# Substitutions in an antibody Fv against an ArnR1-like protein

The target is an ArnR1-like winged helix-turn-helix domain-containing protein from Chlamydiota.

Target sequence, whose residues carry no prefix: MSHKAHTADERFIICAYQALEALNDKEAPLNFYQVGEKAGITHKGVKAICKLLIQANFIKKISDEEIYLTQNGEQLALRLLDE

Starting Fv, with heavy (H:) and light (L:) chains each numbered sequentially: VH: EVQLVESGGGLVKPGGSLRLSCAASGFTFSDYDMHWVRQTPEKRLEWVATIEPDGDDIYFPDSVKGRFTISRDNAKNSLYLQMNSLRAEDTAVYYCARDDGSDYSDNTNGMAVWGQGTTVTVSS VL: DIVMTQTPLSLSVTPGQPASISCKSSQRLNFRLSSLLLNWYLQKPGQSPQLLIYYLSSRASGVPDRFSGSGSGTDFTLKISRVEAEDVGVYYCMQLHEDLRTFGGGTKVEIK

The predicted pose of the binder on its target:
């Protein structure tokens, strides 16, 4: 069943991880609207996803539009990519 | 030693108000999400409120939304719950709790530190 | 809103025997990651609740390895491989879904 598409919330965390890999900086701030666009998520949808991920400590809010990926978030992204 | 100590509980009539406090010590209070959770006389646990470190991101269940306000004073290491328009079903032991997982030295998540609770009784 | 239903409501176990507690959510969750965001808490007699399991299956600090959590979708399980006297208390699951936290009704574990 590795053919299942990831859901929007899962895609967000994966895209955040991949953006950090492209920057070669695991602690870089990311614009969550830009991550959401790469993940195919509307601006309203991305705000709801970010609220969940922040409360779950997979990302942390830096400002109104910026986040960083936590160690827990990185581990989750790696797990999802291996599925 | 990490500690959370609640205070301000008591007996109050329906429609009344009460303000609970939680004093934090032994950790950098301003780094953590904080919660209020209550335990009813039937021993059910109910989440009541969450506040993030900056004080601006706040969450409530519908059962208390509009009646309860959560706030924090990071300079005083204190968490507050203002309860208005109290009802009999608000009778409970109120706990404050620290949510862990905010720091890279520990990958825990969840309400890992709890206070002893303070009792609120809403009765005629 | 969701309801988290725990079964059984109470459980009486001979020391050294296994125990299993079920937690089920009442409906499909909007975010699949909420299936991972399932914690277990233990409240021992006369104490405040304590975190036992977070992120579905991870043990909190100091929690012995006889405790294990598992599940997927809407069905979750806490297992205690060998119940000891110190394990007596009420066990609660809790799920983060959207911006809400919902506890299960609790399962009382006691020793025969």
């Amino acid at each position: 069943m590795s053919h299942k598409a990831h859901t929007a919330d899962e895609r967000f965390i994966i895209c955040a991880y991949q953006a950090l890999e492209a920057l070669n900086d695991k602690e870089a701030p990311l614009n969550f609207y830009q991550v959401g666009e790469k993940a195919g998520i509307t601006h309203k949808g991305v705000k709801a996803i970010c609220k969940l991920l922040i409360q779950a400590n997979f990302i942390k809010k830096i400002s109104d539009e910026e986040i960083y990926l936590t160690q827990n978030g990185e581990q989750l992204a790696l797990r999802l990519l291996d599925e | 030693e990490v500690q959370l100590v609640e205070s301000g509980g008591g007996l109050v009539k329906p429609g009344g108000s009460l303000r609970l406090s939680c004093a934090a010590s032994g950790f950098t209070f301003s780094d953590y999400d904080m919660h209020w959770v209550r335990q009813t006389p039937e021993k059910r646990l109910e989440w009541v409120a969450t506040i993030e470190p900056d004080g601006d991101d706040i969450y409530f269940p519908d059962s208390v939304k509009g009646r309860f306000t959560i706030s924090r004073d990071n300079a005083k290491n204190s968490l507050y719950l203002q309860m208005n328009s109290l009802r009999a079903e608000d009778t409970a032991v109120y706990y404050c709790a620290r949510d862990d997982g905010s720091d890279y030295s520990d990958n825990t998540n969840g309400m890992a530190v709890w206070g002893q609770g303070t009792t609120v009784t809403v009765s005629s | 809103d969701i309801v988290m239903t725990q079964t059984p409501l109470s459980l009486s176990v001979t020391p050294g025997q296994p125990a299993s507690i079920s937690c089920k959510s009442s409906q499909r969750l909007n975010f699949r990651l909420s299936s991972l965001l399932l914690n277990w808490y233990l409240q021992k007699p006369g104490q405040s609740p304590q975190l036992l399991i977070y992120y579905l299956s991870s043990r909190a600090s100091g929690v012995p390895d006889r405790f294990s959590g598992s599940g997927s979708g809407t069905d979750f399980t806490l297992k205690i491989s060998r119940v000891e006297a110190e394990d007596v208390g009420v066990y609660y699951c809790m799920q983060l879904h959207e911006d809400l936290r919902t506890f299960g009704g609790g399962t009382k574990v006691e020793i025969k």

All structures and outcomes here come from computational predictions of the interface, not from measurements.

## Leu for H:Tyr59 and H:Tyr104, Met for H:Asn109

With leucine in place of both H:Tyr59 and H:Tyr104 and methionine in place of H:Asn109, binding is expected to fall far below that of the starting design. Originally, H:Tyr59 rests against target Lys51 and Gln55, H:Tyr104 lies on Tyr68, Thr70 and Gln71, and H:Asn109 hydrogen-bonds to the Ala56 backbone. The candidate has no reliable pose, so no single substitution can be blamed.

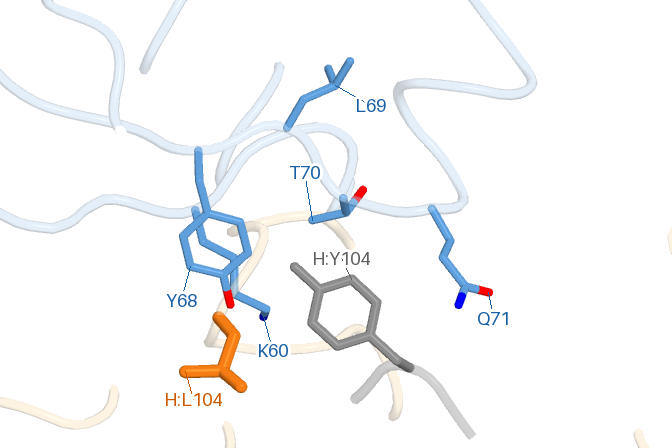
Leucine in place of H:Tyr104, overlaid on the earlier pose near target Tyr68, Thr70 and Gln71, with the old side chain gray, the new one orange and target residues blue. Only one of the repeated predictions is pictured each time, with dashes for its possible hydrogen bonds; a bond that most other predictions lack is treated as absent in the text.

## Tyr for H:Asp57, Asp for L:Leu33, His for L:Tyr55

For tyrosine in place of H:Asp57, aspartate in place of L:Leu33 and histidine in place of L:Tyr55, predicted affinity drops sharply. Beforehand, H:Asp57 forms a salt bridge with Lys61, L:Leu33 touches Asp9, Glu10 and Leu76, and L:Tyr55 hydrogen-bonds to Ala56 and Asn72. A carboxylate beside Asp9 and Glu10 is plausibly repelled, although the candidate's placement is too uncertain to confirm this.

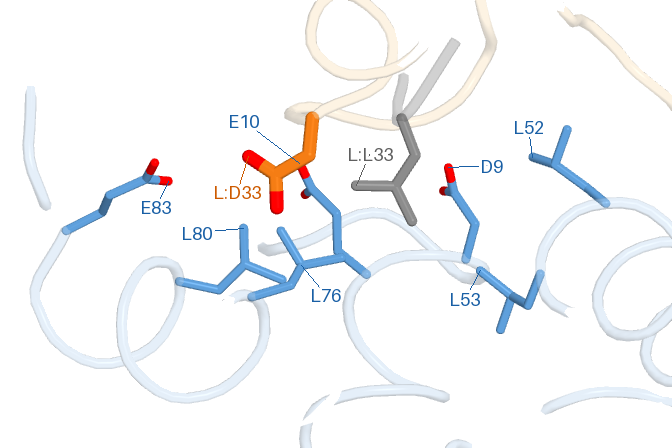
Aspartate in place of L:Leu33, overlaid on the earlier pose near target Asp9, Glu10 and Leu76.

## Leu for H:Thr108 and H:Asn109

With leucine in place of both H:Thr108 and H:Asn109, the antibody is predicted to bind far less avidly. H:Thr108 only grazes Asn72, but H:Asn109 makes a hydrogen bond to Ala56 that a leucine side chain cannot. No dependable pose emerges; perhaps these hydrophobic residues disturb the CDR-H3 loop.

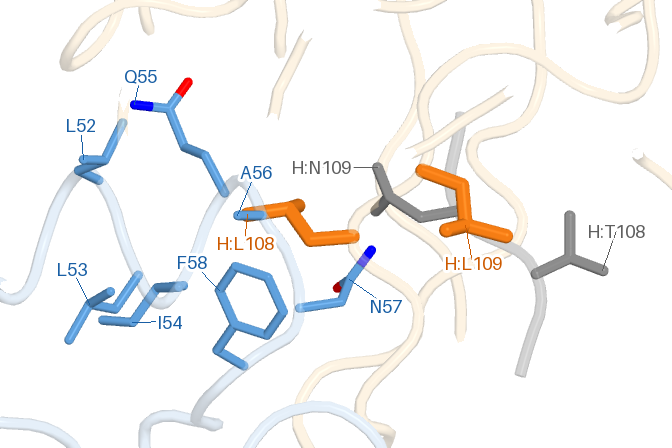
Leucines in place of H:Thr108 and H:Asn109, overlaid on the earlier pose near target Ala56, Asn57 and Phe58.

## Tyr for H:Glu52 and L:Leu96, Glu for H:Tyr104

Once tyrosine stands in place of both H:Glu52 and L:Leu96, and glutamate in place of H:Tyr104, binding is expected to decrease. In the starting design, L:Leu96 fits against Leu52, Gln55 and Ala56, while H:Glu52 skims Ile54 and Gln55. Two added rings might crowd this helix, and glutamate gives up an aromatic surface, but there is no trustworthy pose to test either idea.

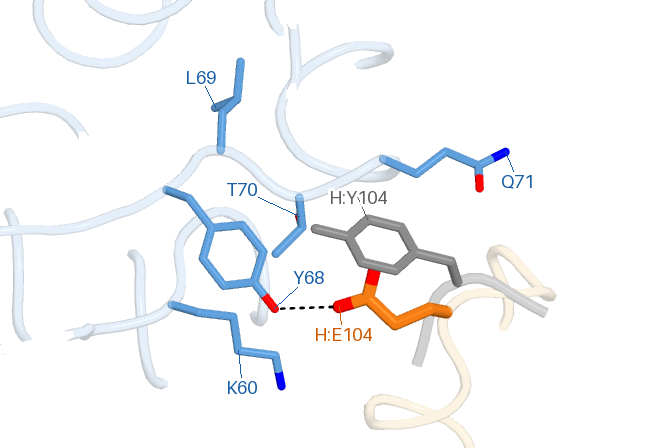
Glutamate in place of H:Tyr104, with target Lys60, Tyr68, Thr70 and Gln71.

## Ser for L:Leu29

For serine in place of L:Leu29, predicted affinity goes up, making this the best design so far. Neither residue keeps contact with the target. Elsewhere, the H:Gly101 backbone gains a hydrogen bond to Asn57, while those from H:Asp99 to Asn57 and H:Asn109 to Ala56 disappear. These contacts do not explain the gain, which may arise indirectly through the shape of CDR-L1.

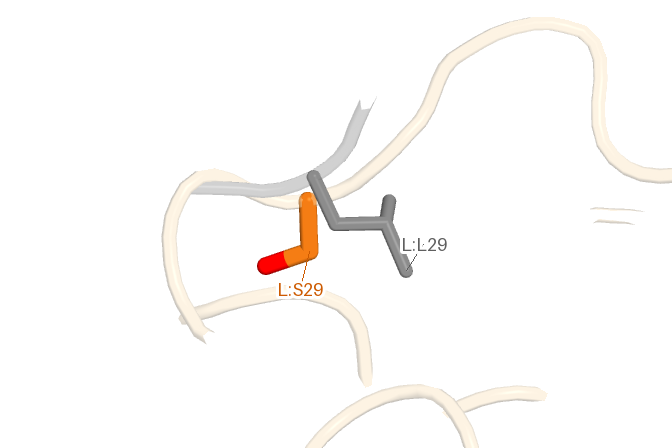
Serine in place of L:Leu29, with no target residue near enough to draw.

## Asn for L:Tyr55

With asparagine in place of L:Tyr55, the modelled antibody binds less avidly than the best design so far. The tyrosine lies against Phe58 and Asn72 and hydrogen-bonds to Asn72 and the Ala56 backbone. Asparagine keeps none of these contacts, probably because it is too short to reach. The bond from H:Gly101 to Asn57 also goes, as does the contact of L:Phe31 with Ala48.

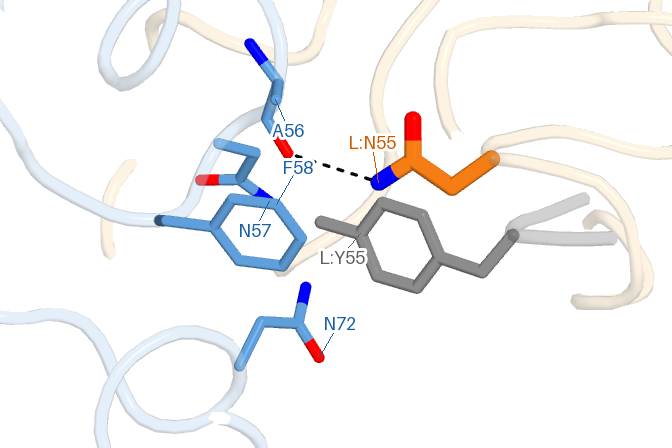
Asparagine in place of L:Tyr55, with target Ala56, Phe58 and Asn72.

## Ser for H:Tyr104, Thr for H:Asn107

With serine in place of H:Tyr104 and threonine in place of H:Asn107, binding is expected to increase, and both are carried forward. The tyrosine, by now resting on Glu27 and Tyr68, gives way to a backbone-to-backbone hydrogen bond with Gln71. Where the asparagine only brushed the target, H:Thr107 sits against Gln71 and makes a backbone hydrogen bond with Asn72. Removing the ring may let the main chain approach, though neither substitution is tested alone here.

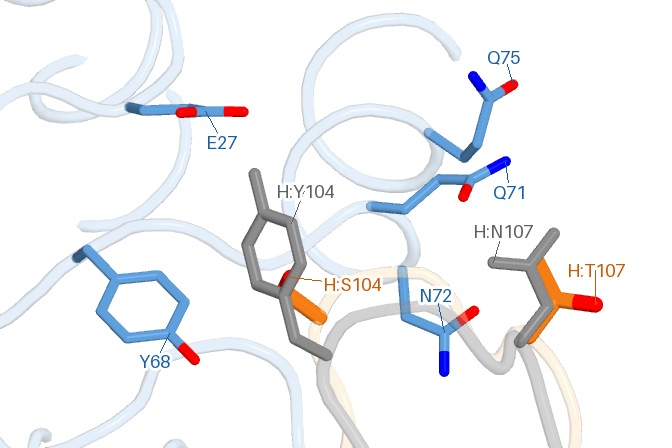
Serine in place of H:Tyr104 and threonine in place of H:Asn107, with target Glu27, Tyr68, Gln71 and Asn72.

## Asn for H:Gly101, Pro for L:Arg32

For asparagine in place of H:Gly101 and proline in place of L:Arg32, predicted affinity falls steeply. H:Asn101 gains backbone hydrogen bonds with Asn57 and Lys60. Proline, however, touches only Thr7, losing the arginine's salt bridge with Glu10 and its backbone hydrogen bond to Asp9. Lacking both a charge and a backbone NH, proline is the likelier cause, although H:Thr107 also loses its contacts.

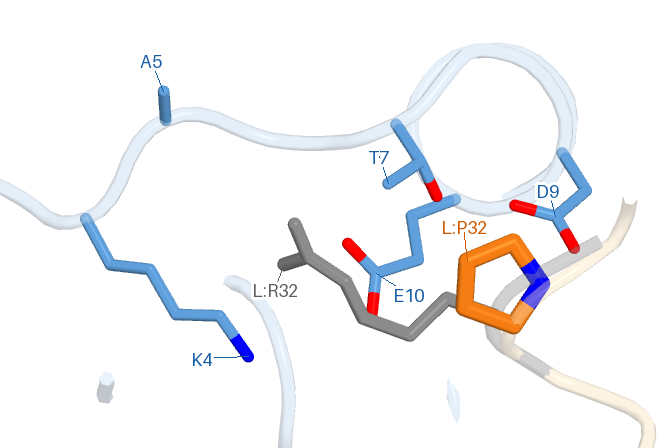
Proline in place of L:Arg32, with target Thr7, Asp9 and Glu10.

## Tyr for L:Asp99

With tyrosine in place of L:Asp99, the antibody is predicted to bind about as before, and the substitution is not kept. The aspartate hardly reaches Gln55, whereas the ring leans on Lys51, and H:Glu52 gains a hydrogen bond to Gln55. Added contacts need not improve a prediction.

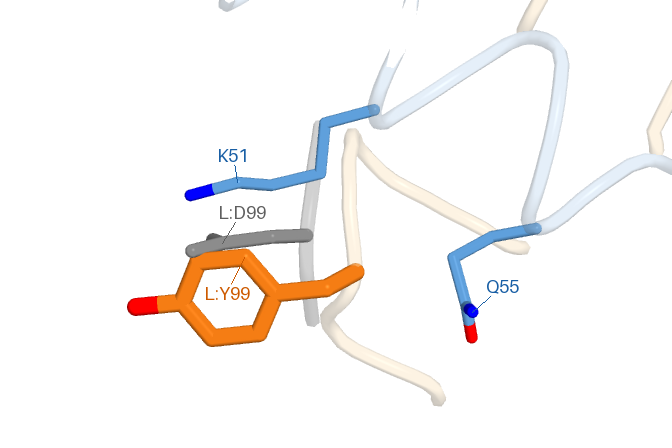
Tyrosine in place of L:Asp99, with target Lys51 and Gln55.

## His for H:Tyr59, Gln for H:Asp106, Tyr for L:Arg101

Once histidine stands in place of H:Tyr59, glutamine in place of H:Asp106 and tyrosine in place of L:Arg101, binding is expected to increase, and all three are retained. H:Gln106 turns a marginal contact with Asn72 into a backbone hydrogen bond. The other two positions release Gln55, which now hydrogen-bonds to L:Asp99. H:Ser104 gains contact with Thr70, while the salt bridge from H:Asp57 to Lys61 is lost. The credit belongs to the combination.

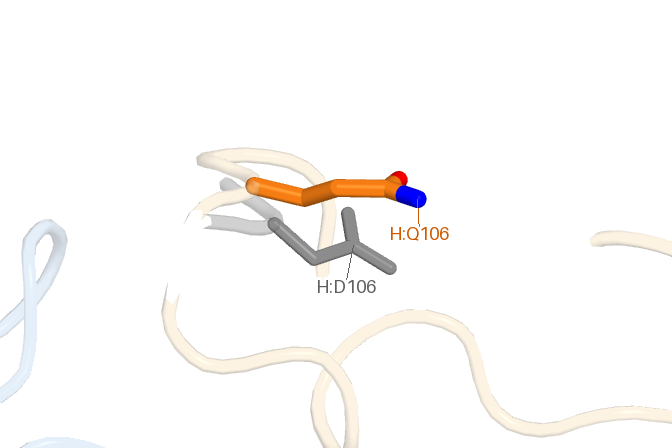
Glutamine in place of H:Asp106, with no target residue near enough to draw.

## Asp for L:Leu36, Val for L:Leu96

For aspartate in place of L:Leu36 and valine in place of L:Leu96, predicted affinity goes far down. In the best design so far, L:Leu36 nestles against Phe58 and Leu76, and L:Leu96 against Gln55. Burying a charge on that hydrophobic patch is probably costly, and valine has less reach, but the candidate cannot be placed reliably.

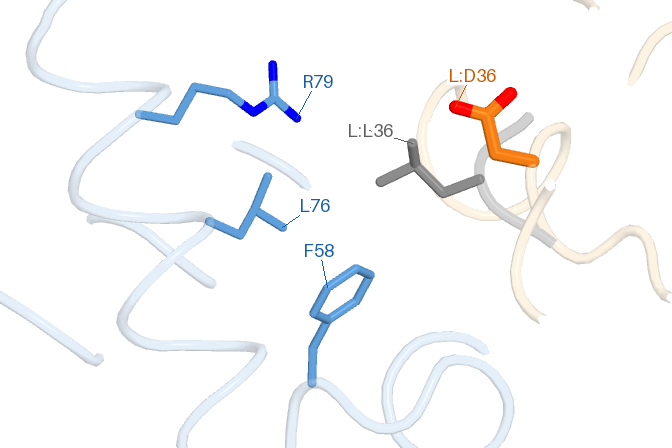
Aspartate in place of L:Leu36, with target Phe58, Leu76 and Arg79.

## Gln for H:Ser105, Tyr for H:Thr108, Phe for L:Leu36

With glutamine in place of H:Ser105, tyrosine in place of H:Thr108 and phenylalanine in place of L:Leu36, the modelled antibody binds much less avidly. The old heavy-chain residues merely skim Gln71 and Asn72, while the leucine meets Phe58 and Leu76. All three replacements are larger, suggesting crowding, though no convincing pose shows where.

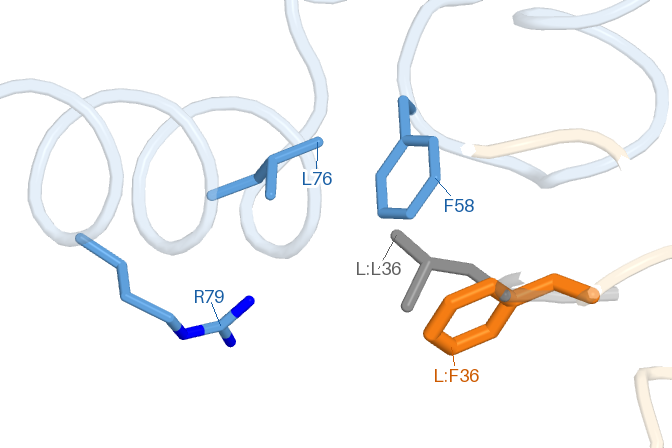
Phenylalanine in place of L:Leu36, with target Phe58, Leu76 and Arg79.

## Gly for H:Ser102

Once glycine stands in place of H:Ser102, binding is expected to decrease. The serine's backbone hydrogen bond with Lys60 passes to H:Gly101, and H:Gln106 loses its bond to Asn72. Glycine's flexibility may loosen the loop, since even backbone contacts can depend on a side chain restricting the conformation.

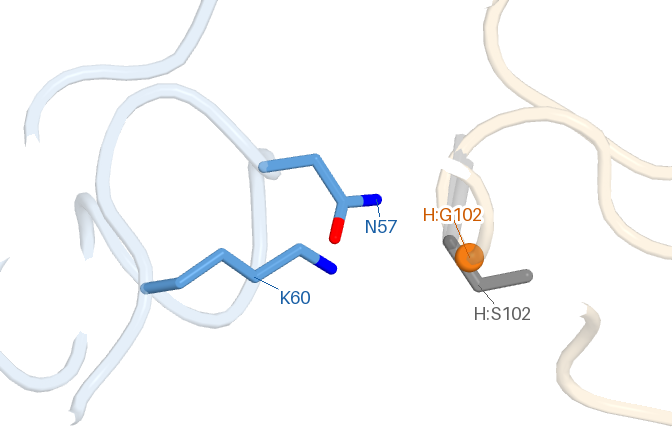
Glycine in place of H:Ser102, with target Asn57 and Lys60.

## Thr for H:Ser104, Asn for L:Asp99

For threonine in place of H:Ser104 and asparagine in place of L:Asp99, predicted affinity drops greatly. Threonine preserves the backbone bond with Gln71 but no longer touches Lys60. Asparagine still engages Gln55 but cannot keep the salt bridge that the aspartate now makes with Lys51. L:Leu36 also leaves Phe58 and Leu76, and H:Gln106 loses its bond to Asn72, so these conservative substitutions may shift the wider interface.

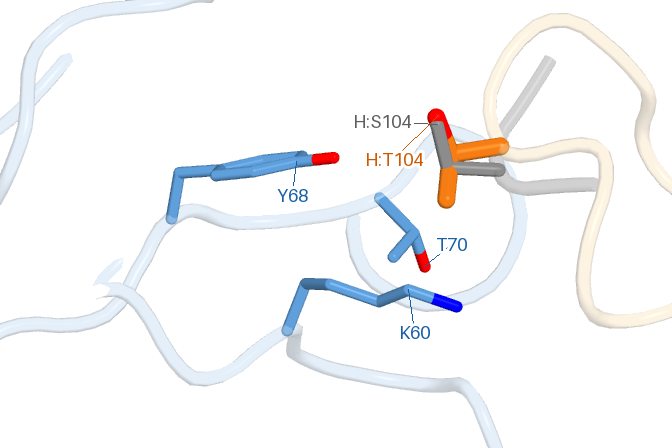
Threonine in place of H:Ser104, with target Lys60, Tyr68 and Thr70.

## Glu for H:Asp103, Asn for H:Thr107, Trp for L:Leu37

With glutamate in place of H:Asp103, asparagine in place of H:Thr107 and tryptophan in place of L:Leu37, the antibody is predicted to bind far less avidly. Beforehand, H:Asp103 has no lasting contact, H:Thr107 engages Gln71 and Asn72, and L:Leu37 fits against Leu52 and Ala56. Tryptophan may be too large there, but the pose is uncertain and the other substitutions could contribute.

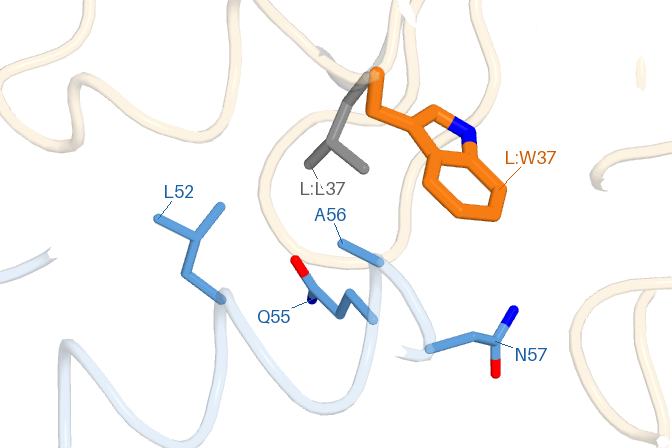
Tryptophan in place of L:Leu37, overlaid on the earlier pose near target Leu52, Gln55 and Ala56.

## Asn for H:Gly101, Lys for L:Arg32, Tyr for L:Asp99

Given asparagine in place of H:Gly101, lysine in place of L:Arg32 and tyrosine in place of L:Asp99, binding is expected to increase, and all three are kept. Unlike the glycine, H:Asn101 forms backbone hydrogen bonds with Asn57 and Lys60. Lysine keeps the backbone bond to Asp9, restores a Glu10 salt bridge that the arginine no longer makes, and avoids its closeness to the like-charged Lys4. Tyrosine trades the Lys51 salt bridge for packing against Lys51 and Gln55. Meanwhile, H:Ser104 loses its hold on Tyr68, Thr70 and Gln71, and H:Asp103 settles on Tyr68.

H:Asn101 also accompanied the proline, which strengthens the suspicion that proline caused that earlier loss.

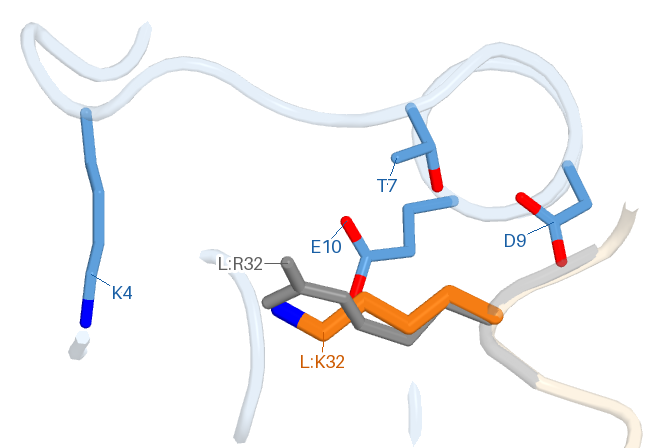
Lysine in place of L:Arg32, with target Lys4, Thr7, Asp9 and Glu10.

## Asn for H:Thr107

For asparagine in place of H:Thr107, predicted affinity falls sharply. By now the threonine only grazes Asn72, and asparagine similarly brushes Gln71 and Asn72, so the contacts do not explain the loss. Threonine's branched side chain may help hold CDR-H3 in shape, consistent with the earlier candidates that exchange these two residues.

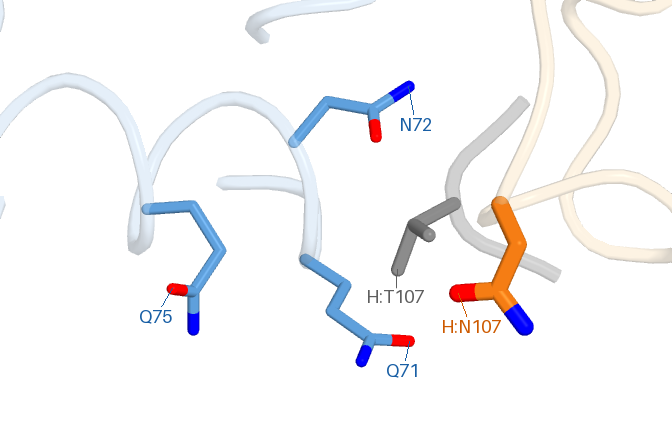
Asparagine in place of H:Thr107, with target Gln71, Asn72 and Gln75.

## The resulting design and what the target wants

The best design overall combines H:His59, H:Asn101, H:Ser104, H:Gln106, H:Thr107, L:Ser29, L:Lys32, L:Tyr99 and L:Tyr101. Its interface is confidently modelled, and its predicted binding is far better than at the start.

Final sequence: VH: EVQLVESGGGLVKPGGSLRLSCAASGFTFSDYDMHWVRQTPEKRLEWVATIEPDGDDIHFPDSVKGRFTISRDNAKNSLYLQMNSLRAEDTAVYYCARDDNSDSSQTTNGMAVWGQGTTVTVSS VL: DIVMTQTPLSLSVTPGQPASISCKSSQRSNFKLSSLLLNWYLQKPGQSPQLLIYYLSSRASGVPDRFSGSGSGTDFTLKISRVEAEDVGVYYCMQLHEYLYTFGGGTKVEIK

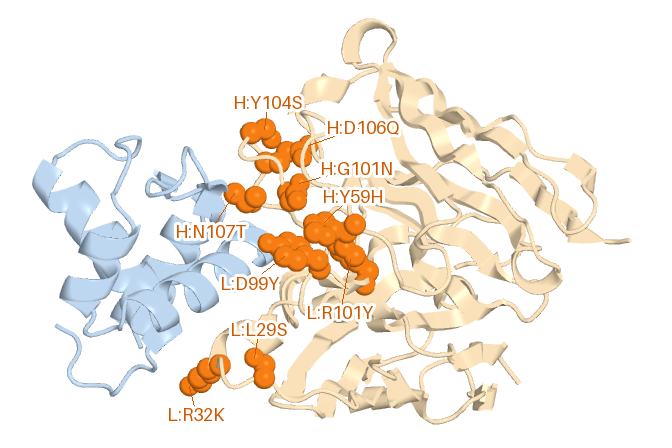
The whole final complex, with the target pale blue, the antibody pale orange and side chains that differ from the start as orange spheres.

The predictions favor an interface carried largely by the light chain. L:Phe31 covers Ala48, Ile49 and Leu52, while L:Leu33, L:Leu36 and L:Leu37 supply medium-sized hydrophobic side chains for Leu52, Ala56, Phe58 and Leu76. L:Tyr55 offers both a ring and hydrogen bonding around Ala56, Phe58 and Asn72. The acidic Asp9 and Glu10 suit a positive residue with a free backbone NH, such as L:Lys32. L:Glu98 and L:Tyr99 meet Lys51 and Gln55 with charge, packing and backbone bonds, and L:Leu96 also rests on Gln55.

In CDR-H3, the predictions favor compact polar residues: H:Asn101 beside Asn57 and Lys60, along with H:Ser102, H:Ser104 and H:Thr107.

Single substitutions argue against asparagine in place of L:Tyr55 or H:Thr107, and glycine in place of H:Ser102. Less certainly, because they appear only in combinations, the predictions disfavor proline in place of L:Lys32, aspartate in place of L:Leu33 or L:Leu36, aromatic rings in place of L:Leu36, L:Leu37 or L:Leu96, and bulky hydrophobic residues in place of H:Thr108 or H:Asn109.